The target was bovine protein S100-B.

Target sequence: SELEKAVVALIDVFHQYSGREGDKHKLKKSELKELINNELSHFLEEIKEQEVVDKVMETLDSDGDGECDFQEFMAFVAMITTACHEFFEHE

Starting antibody Fv, numbered sequentially along each chain: VH: EVQLVQSGAEVKKPGESLKISCKGSGYDFTHYLIGWVRQMPGKGLEWMGYIHPAYDATRYSEKFKVQVTISADKSISTAYLQWSSLKASDTAMYYCARGSFLLLPGIINSVWGQGTLVTVSS VL: DIVMTQTPLSLSVTPGQPASISCRSSQSLEKYKLFASLHWYLQKPGQSPQLLIYEISNRASGVPDRFSGSGSGTDFTLKISRVEAEDVGVYYCMQETPVSDTFGQGTKVEIK

The two are predicted to dock like this:
Amino acid sequence: SELEKAVVALIDVFHQYSGREGDKHKLKKSELKELINNELSHFLEEIKEQEVVDKVMETLDSDGDGECDFQEFMAFVAMITTACHEFFEHE
Amino acid sequence: EVQLVQSGAEVKKPGESLKISCKGSGYDFTHYLIGWVRQMPGKGLEWMGYIHPAYDATRYSEKFKVQVTISADKSISTAYLQWSSLKASDTAMYYCARGSFLLLPGIINSVWGQGTLVTVSS
Amino acid sequence: DIVMTQTPLSLSVTPGQPASISCRSSQSLEKYKLFASLHWYLQKPGQSPQLLIYEISNRASGVPDRFSGSGSGTDFTLKISRVEAEDVGVYYCMQETPVSDTFGQGTKVEIK
């Protein structure tokens, strides 16, 4: 189904970027930056400055280990999806 | 250099139609919102609405929802604000401004056009 | 729509004295977390609005350190530690969320 395809796509994208370095089950700051810049370019402005990457990771990293696990990534996707839903909802 | 250049001042009569423009340059036009802001003579700034050019998606302030149409032509990097029938109360300065769709912390994207003065009088 | 309420609407200040402007939102901006912020603009006579403070407390490039911003939730404040002649104009707070940008009514700052 379309919903199942979407779920698989989210998983695939996460692993596409998390699988590059170190812990392949988590996104490092550099991997998160690349994911945002390559996959979310029309929703989120391109990240160029390290300060921006640091602030985004700080917001997402609930356990304070400096990396973003899949659950934290899904929370980010939920924030984006909710904001998009509210924007595109006509009144 | 990121710039928003607006069309020139307009003098119109009540009941006439009008379409004013805002051309973006120096950036990827489809990656940012264009918002429109009204400032009536001697009054404050009022947000009118946004368009996201990549999706042709619009969002309007409740006050302006049925009074104006916001559109864009991404092939020429231009956003528009349009009235089908002007009223004297539409006399104001109109600014376009670039915004981020989902703003990330630490990003500064405040870019404004020079303004278009619209005067509607008999 | 989120309503932004500024107080005072007009402020007459002796040069060298401090000034403070309050801005309150009808809804907490913390609801939108990462994607919401509060900014301050200054509009000098005959000019487009210019960014003064972004993300509550960060000064835009070229903005003197006598300007400072603070606040959270629904209550935000802009302070000018020592008002100078070049600071005259109308100050606006502006909230930015995924659904709208809205401005406060503006605070006109004049030199007494």

All structures and outcomes here came from computational predictions, and none was measured.

## Mutant 1: VH H52L, VL Y32H and F35M

In the starting design, VH His52 hydrogen-bonded to the backbone of the target's His42, and VL Tyr32 to its Glu86. VL Phe35 lay against target Leu44, Met79 and Ile80. As long as these edits were included, the binder was predicted to underperform the start, which remained the working design.

The model could not place the mutant with confidence. Losing polar anchors and an aromatic ring together may have been too costly, but no single edit could be blamed.

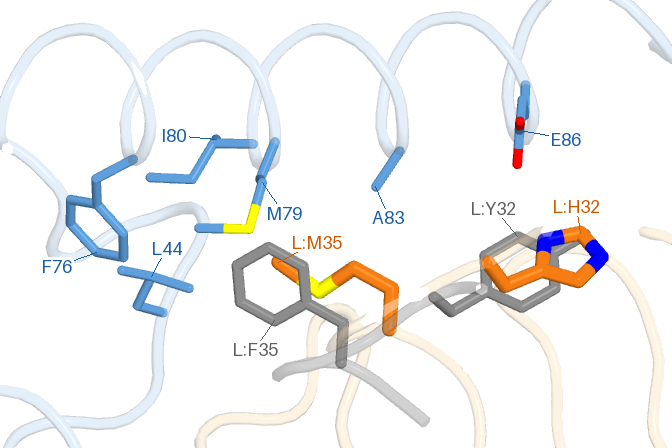
VL F35M and Y32H near target Leu44, Met79, Ile80 and Glu86, with old side chains gray, new ones orange and target residues blue. Here and below, any dashes link polar atoms that lie close in one sampled model; the description keeps to bonds found in a majority of the models.

## Mutant 2: VH L33W, F101M, L104M and I107K

VH Leu33 only grazed target Phe87, while VH Phe101 nestled among target Phe43, Cys84, Phe87 and Phe88. VH Leu104 met the target's Leu44, Ile47 and Val56, and VH Ile107 its Glu45 and Val52. Under these edits, predicted affinity went down.

No reliable pose emerged. Flexible methionine may have been a poor substitute for a ring in an aromatic cluster, though the other edits could equally have mattered.

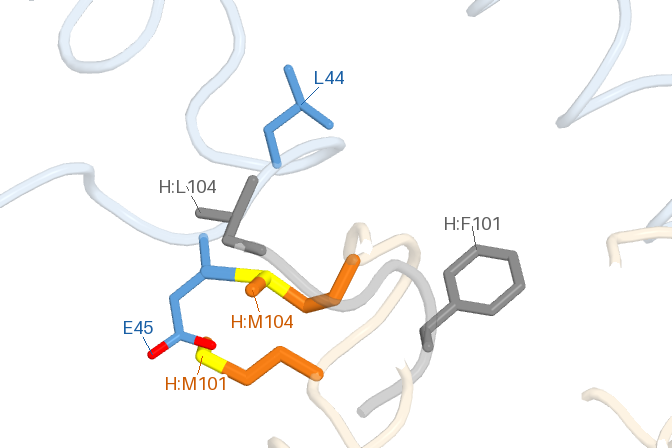
VH L104M and F101M near target Leu44 and Glu45, with the old binder laid onto the new pose.

## Mutant 3: VH T30M, Y32H, Y50F and A57I

VH Thr30 brushed target His42, and VH Tyr32 hydrogen-bonded to target Glu45. VH Tyr50 and Ala57 rested on target Phe87 and Phe88, respectively. It seemed that these edits left modelled affinity lower.

The complex was too uncertain to show new contacts. One possibility was that branched isoleucine crowded a spot where alanine had fitted.

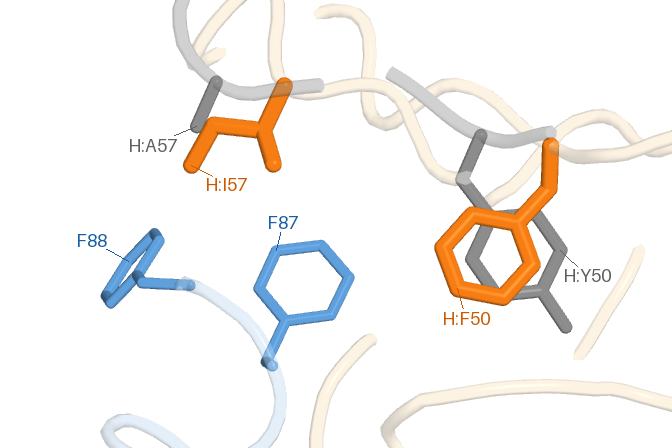
VH A57I and Y50F beside target Phe87 and Phe88.

## Mutant 4: VH H31K, L103P and I108K

VH His31 leaned on target His42 and hydrogen-bonded to it. VH Leu103 and Ile108, both in CDR-H3, had no lasting contact with the target. Per the model, these edits probably enhanced recognition, and the mutant became the working design.

VH Lys31 still touched target His42, without the hydrogen bond, and the other new residues stayed off the target. Nearby VH Pro105 gained contact with target Val56. The added proline may have stiffened the loop in a useful shape, but its effect was not isolated.

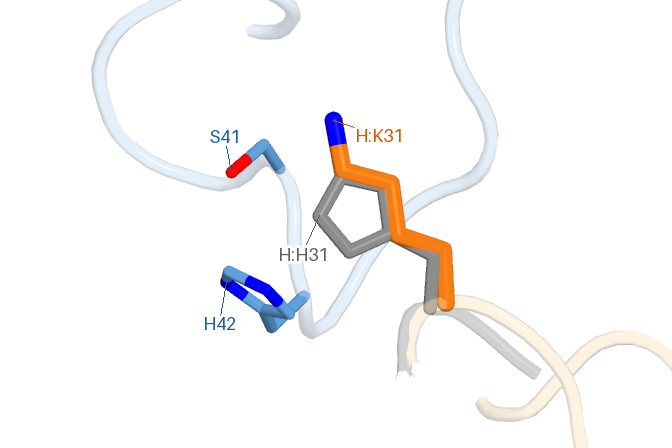
VH H31K beside target Ser41 and His42.

## Mutant 5: VH H52L and T58A, VL E30L and E96H

Of the residues replaced, only VH His52 steadily engaged the target, through its bond to the His42 backbone. The expected effect on affinity was essentially none, so the working design stayed.

VH Leu52 settled against target Phe87, and VH Ala58 skimmed target Phe87 and Glu91. Hydrogen bonds to target Phe87 and His90 appeared elsewhere, while VH Tyr55 and Phe101 let go of target Phe88. Gains and losses plausibly cancelled.

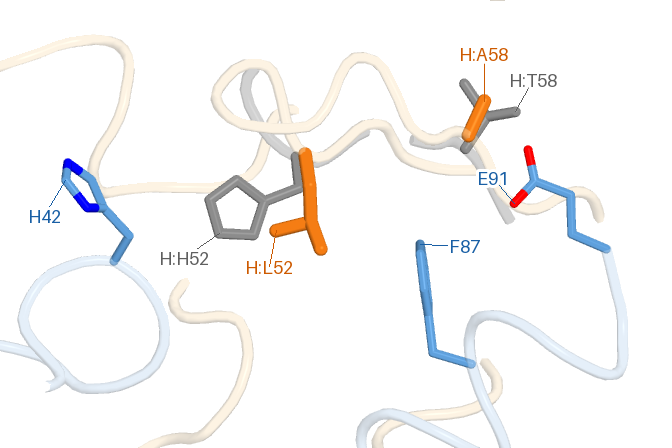
VH H52L and T58A with target His42, Phe87 and Glu91.

## Mutant 6: VH H52L, T58A and I107P, VL A36S

VH His52 held the backbone of target His42, and VH Ile107 touched target Glu45 and Val52. VH Thr58 and VL Ala36 had no regular partner on the target. With these edits included, the binder was predicted to track the working design closely, and they were not kept.

VH Leu52 met target Phe87 and Phe88, and VH Pro107 met target Glu51. VH Leu104 picked up target Val52, perhaps covering for the missing isoleucine.

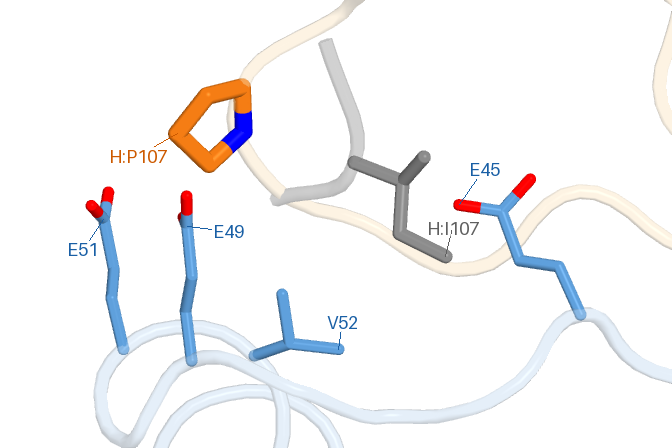
VH I107P near target Glu45, Glu51 and Val52.

## Mutant 7: VH A57M and R59Q, VL F35Y

VH Ala57 touched target Phe88. VH Arg59 hydrogen-bonded to the target's Glu86 backbone and lay along its Phe87 and His90. VL Phe35 covered target Leu44, Met79 and Ile80. Under these edits, computed affinity fell sharply.

There was no trustworthy pose to inspect. Tyrosine may have pushed a hydroxyl into a greasy patch, and glutamine may have lacked the reach of arginine.

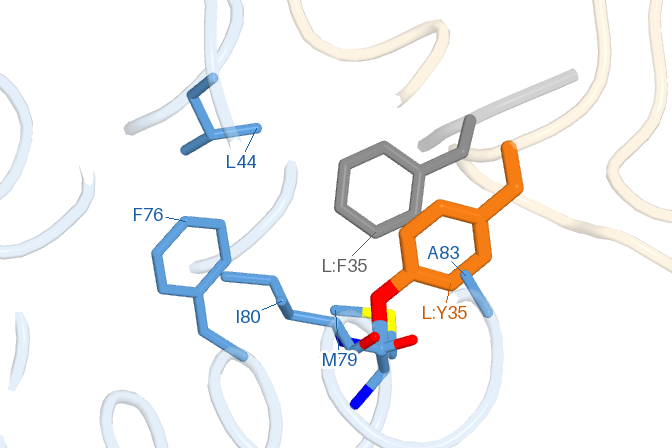
VL F35Y among target Leu44, Phe76, Met79, Ile80 and Ala83.

## Mutant 8: VH Y32K and H52L, VL L34F

VH Tyr32 hydrogen-bonded to the target's Glu45, and VH His52 to its His42 backbone. VL Leu34 sat on target Thr59, Phe76 and Met79. The edits appeared to leave predicted affinity where it was, and were set aside.

VH Lys32 formed a salt bridge with target Glu45, and the larger VL Phe34 also reached target Val56. However, VH Leu52 hardly met target Phe87, and VH Leu102 lost its backbone bond to target Phe43, which may have offset the gains.

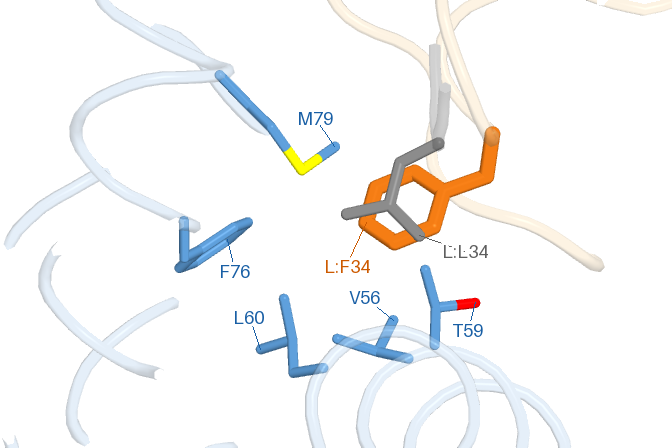
VL L34F with target Val56, Thr59, Phe76 and Met79.

## Mutant 9: VH I107D, VL Y32L

VH Ile107 rested against target Glu45 and Val52, while VL Tyr32 both touched and hydrogen-bonded to target Glu86. Per the model, the pair probably impaired recognition.

VH Asp107 ended up near target Glu51, bringing like charges together. VL Leu32 made no stable contact, and VL Lys31 lost its salt bridge to target Glu86. Repulsion and the loosened hold on that glutamate were both plausible causes.

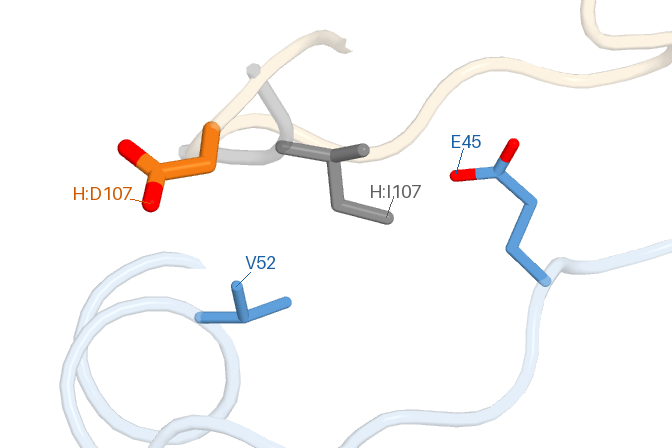
VH I107D near target Glu45 and Val52.

## Mutant 10: VL E30T and L34F

In CDR-L1, VL Glu30 had no steady hold on the target, and VL Leu34 touched target Thr59, Phe76 and Met79. The predicted effect on affinity was beneficial, and both edits entered the working design.

VL Phe34 lay on target Thr59 and Met79, while VL Thr30 stayed clear. VL Phe35 gained target Ala83, and VH Lys31 gained target Ser41. The ring may have suited this nonpolar surface, or shedding a negative charge may have helped against an acidic target. L34F had brought no net gain in mutant 8, so it could not take the credit alone.

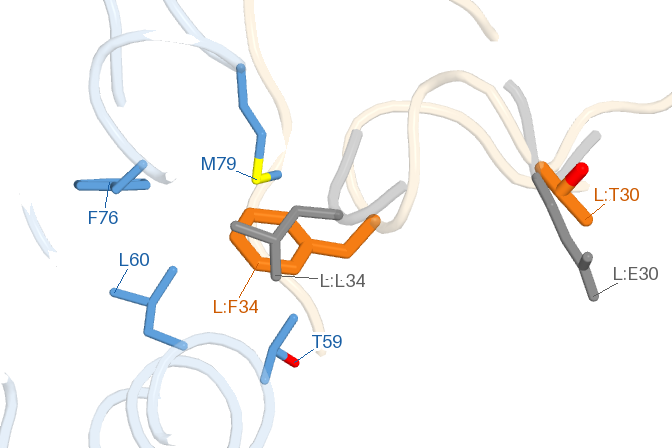
VL L34F and E30T with target Thr59, Leu60, Phe76 and Met79.

## Mutant 11: VH Y50F, S100K and L102R

VH Tyr50 lightly touched target Phe87, and VH Ser100 hydrogen-bonded to target Glu45. VH Leu102 tucked against target Phe43, Leu44 and Ile80, pairing its backbone with that of the phenylalanine. As long as these edits were present, the binder was expected to fall far short of the working design.

The model found no convincing arrangement. A likely contributor was the cost of putting charged arginine into a hydrophobic site, though lysine might also have been too long to replace serine.

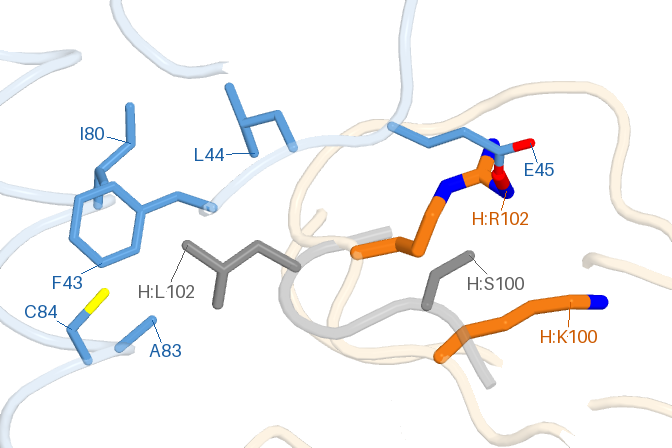
VH L102R and S100K near target Phe43, Leu44, Glu45 and Ile80.

## Mutant 12: VH G99S, VL T97D

Neither VH Gly99 in CDR-H3 nor VL Thr97 in CDR-L3 consistently touched the target. Under these edits, modelled affinity held steady, and the working design was unchanged.

The new side chains also stayed off the target. Elsewhere, contacts grew around target His90 and Glu91 and thinned at target Ser41 and Phe87, apparently an even trade.

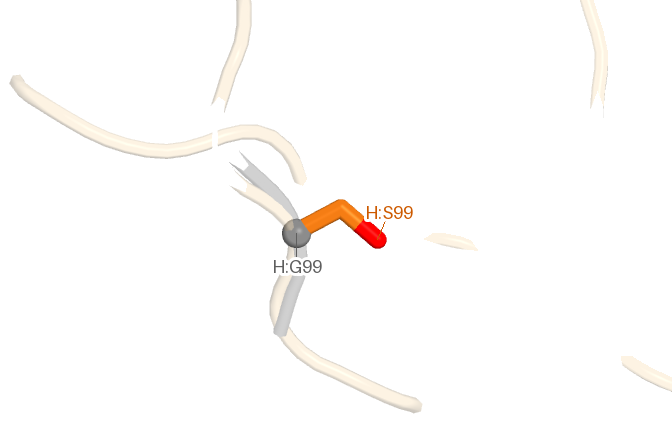
VH G99S, with no target residue close enough to be drawn.

## Mutant 13: VH K31L, A54H and T58H, VL F35N

VH Lys31 touched target Ser41, VH Ala54 touched target His42, and VH Thr58 had no firm contact. VL Phe35 spanned target Leu44, Met79, Ile80 and Ala83. It seemed that these edits left predicted affinity far lower.

No dependable pose was found. Small, polar asparagine would be a poor cover for that hydrophobic patch. Mutants with methionine or tyrosine there had also lost ground, suggesting a preference for phenylalanine, although each carried other edits.

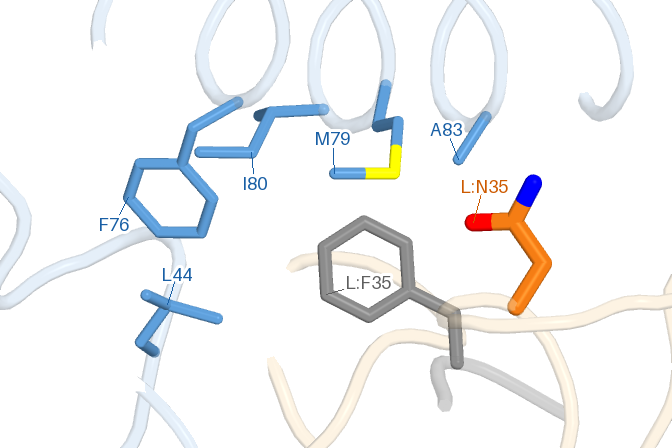
VL F35N among target Leu44, Phe76, Met79, Ile80 and Ala83.

## Mutant 14: VL T97D and D101V

VL Thr97 and Asp101 both sat in CDR-L3 without a persistent target contact. Per the model, replacing them probably weakened recognition.

Neither replacement engaged the target. VL Glu55 gained a salt bridge to target Lys55, VL Lys31 lost its bridge to target Glu86, and VH Ile107 traded target Val52 for Glu51. These indirect shifts did not clearly explain the decline.

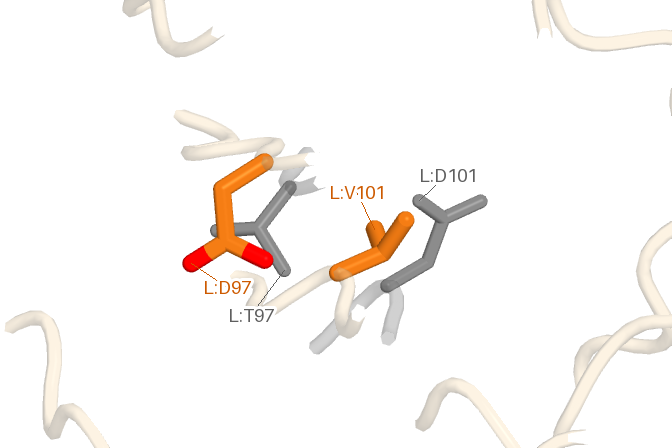
VL T97D and D101V, with no target residue near enough to show.

## Mutant 15: VH K31T and L33V, VL P98Y

VH Lys31 met target Ser41, VH Leu33 grazed target Phe87, and VL Pro98 sat on target Ala83. The computed effect on affinity was strongly detrimental.

VH Thr31 kept only glancing contacts, and VH Val33 had no steady ones. VL Tyr98 retained target Ala83 and hydrogen-bonded to target Glu86, but VL Lys31 and Val99 both lost that glutamate. The bulky ring may have displaced better partners, or the loop may have needed proline's rigidity.

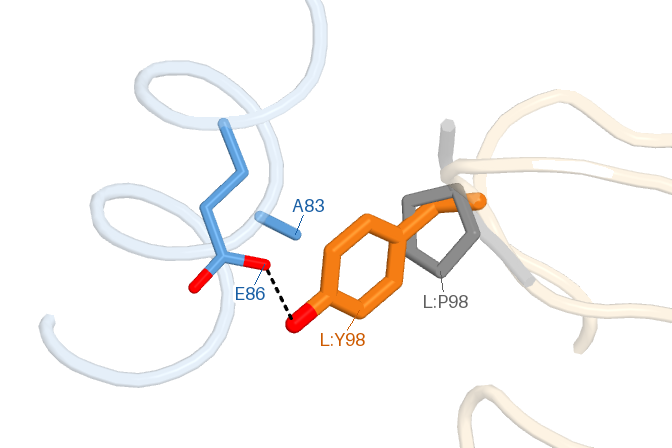
VL P98Y beside target Ala83 and Glu86.

## Mutant 16: VH Y32V, A57S and T58K

VH Tyr32 lay against target Glu45, and VH Ala57 against target Phe87 and Phe88. VH Thr58 had no settled contact. With these edits included, the binder was predicted to underperform the working design.

VH Val32 and Ser57 kept the old partners, and VH Ser57 and Lys58 reached target Glu91. Polar contacts appeared elsewhere too, but some packing on target Val56, Ala83 and Phe87 disappeared. The polar gains probably did not repay the hydrophobic losses.

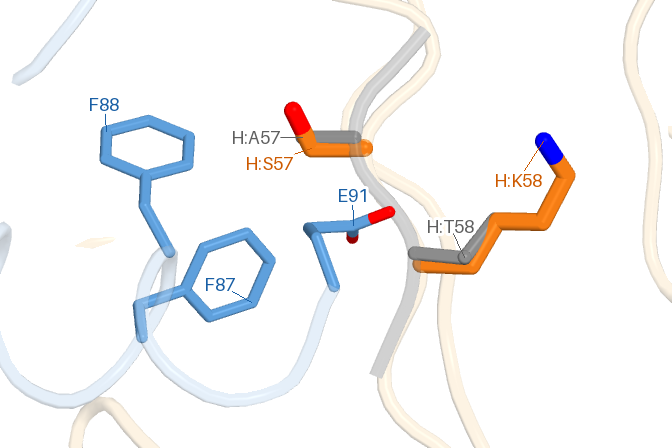
VH A57S and T58K with target Phe87, Phe88 and Glu91.

## Mutant 17: VH G99S, VL A36S, E96R and D101V

None of the original residues, spread over CDR-H3, CDR-L1 and CDR-L3, was in sustained contact with the target. Under these edits, predicted affinity went up, and the mutant became the working design.

The replacements made no steady contacts either, and the only gain was VH Leu102 reaching target Ala83, so the contacts explained little. Removing two acidic residues and adding arginine may have suited the target's negative charge, or the loops may have settled differently. Only VL E96R was new, but it was never tried alone.

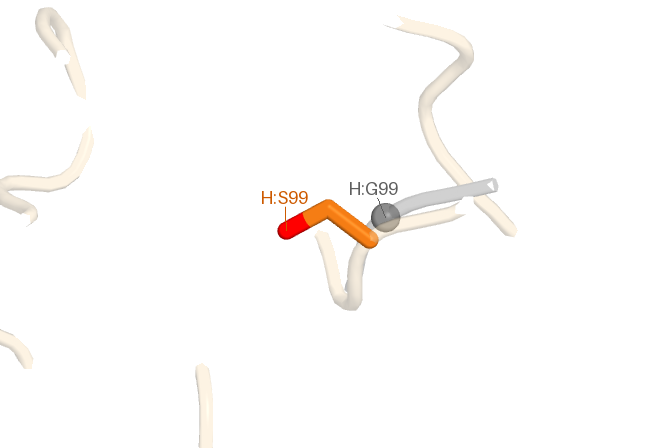
VH G99S, shown without target residues because none lay close enough.

## The final design

Mutant 17 was the best overall, predicted to bind far better than the start, with a moderately confident interface. It carried VH H31K, G99S, L103P and I108K, and VL E30T, L34F, A36S, E96R and D101V.

Final sequence: VH: EVQLVQSGAEVKKPGESLKISCKGSGYDFTKYLIGWVRQMPGKGLEWMGYIHPAYDATRYSEKFKVQVTISADKSISTAYLQWSSLKASDTAMYYCARSSFLPLPGIKNSVWGQGTLVTVSS VL: DIVMTQTPLSLSVTPGQPASISCRSSQSLTKYKFFSSLHWYLQKPGQSPQLLIYEISNRASGVPDRFSGSGSGTDFTLKISRVEAEDVGVYYCMQRTPVSVTFGQGTKVEIK

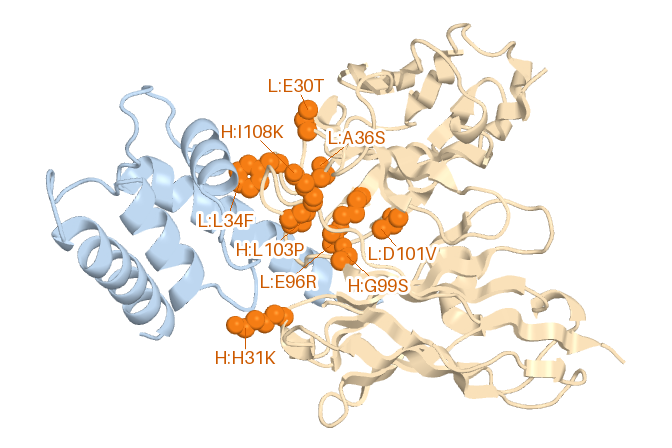
The whole final complex, with the target pale blue, the binder pale orange and side chains that differ from the start as orange spheres.

## What S100-B wants from a binder

The predictions favored a hydrophobic center. VH Phe101 sat among target Phe43, Phe87 and Phe88, while VH Leu102, VH Leu104 and VL Phe35 gathered around target Leu44. VL Phe34 extended the cover to target Thr59, Phe76 and Met79, and compact VH Ala57 and VL Pro98 fitted alongside.

Around that center, they favored polar partners for the target's glutamates: VH Tyr32 and Ser100 for Glu45, and VL Lys31 and Tyr32 for Glu86. VH position 52 tolerated leucine as well as histidine. Every accepted mutant made the binder more positive, mostly through positions outside direct contact, although charge was never tested separately.

The predictions disfavored mutants that put charged or polar groups into the hydrophobic center, set an acid near target Glu51, enlarged VL Pro98 or broke the salt bridge to target Glu86. Because edits always came in groups, these lessons were inferences. The approach they favored was to preserve the aromatic and leucine core and adjust the loop residues around it.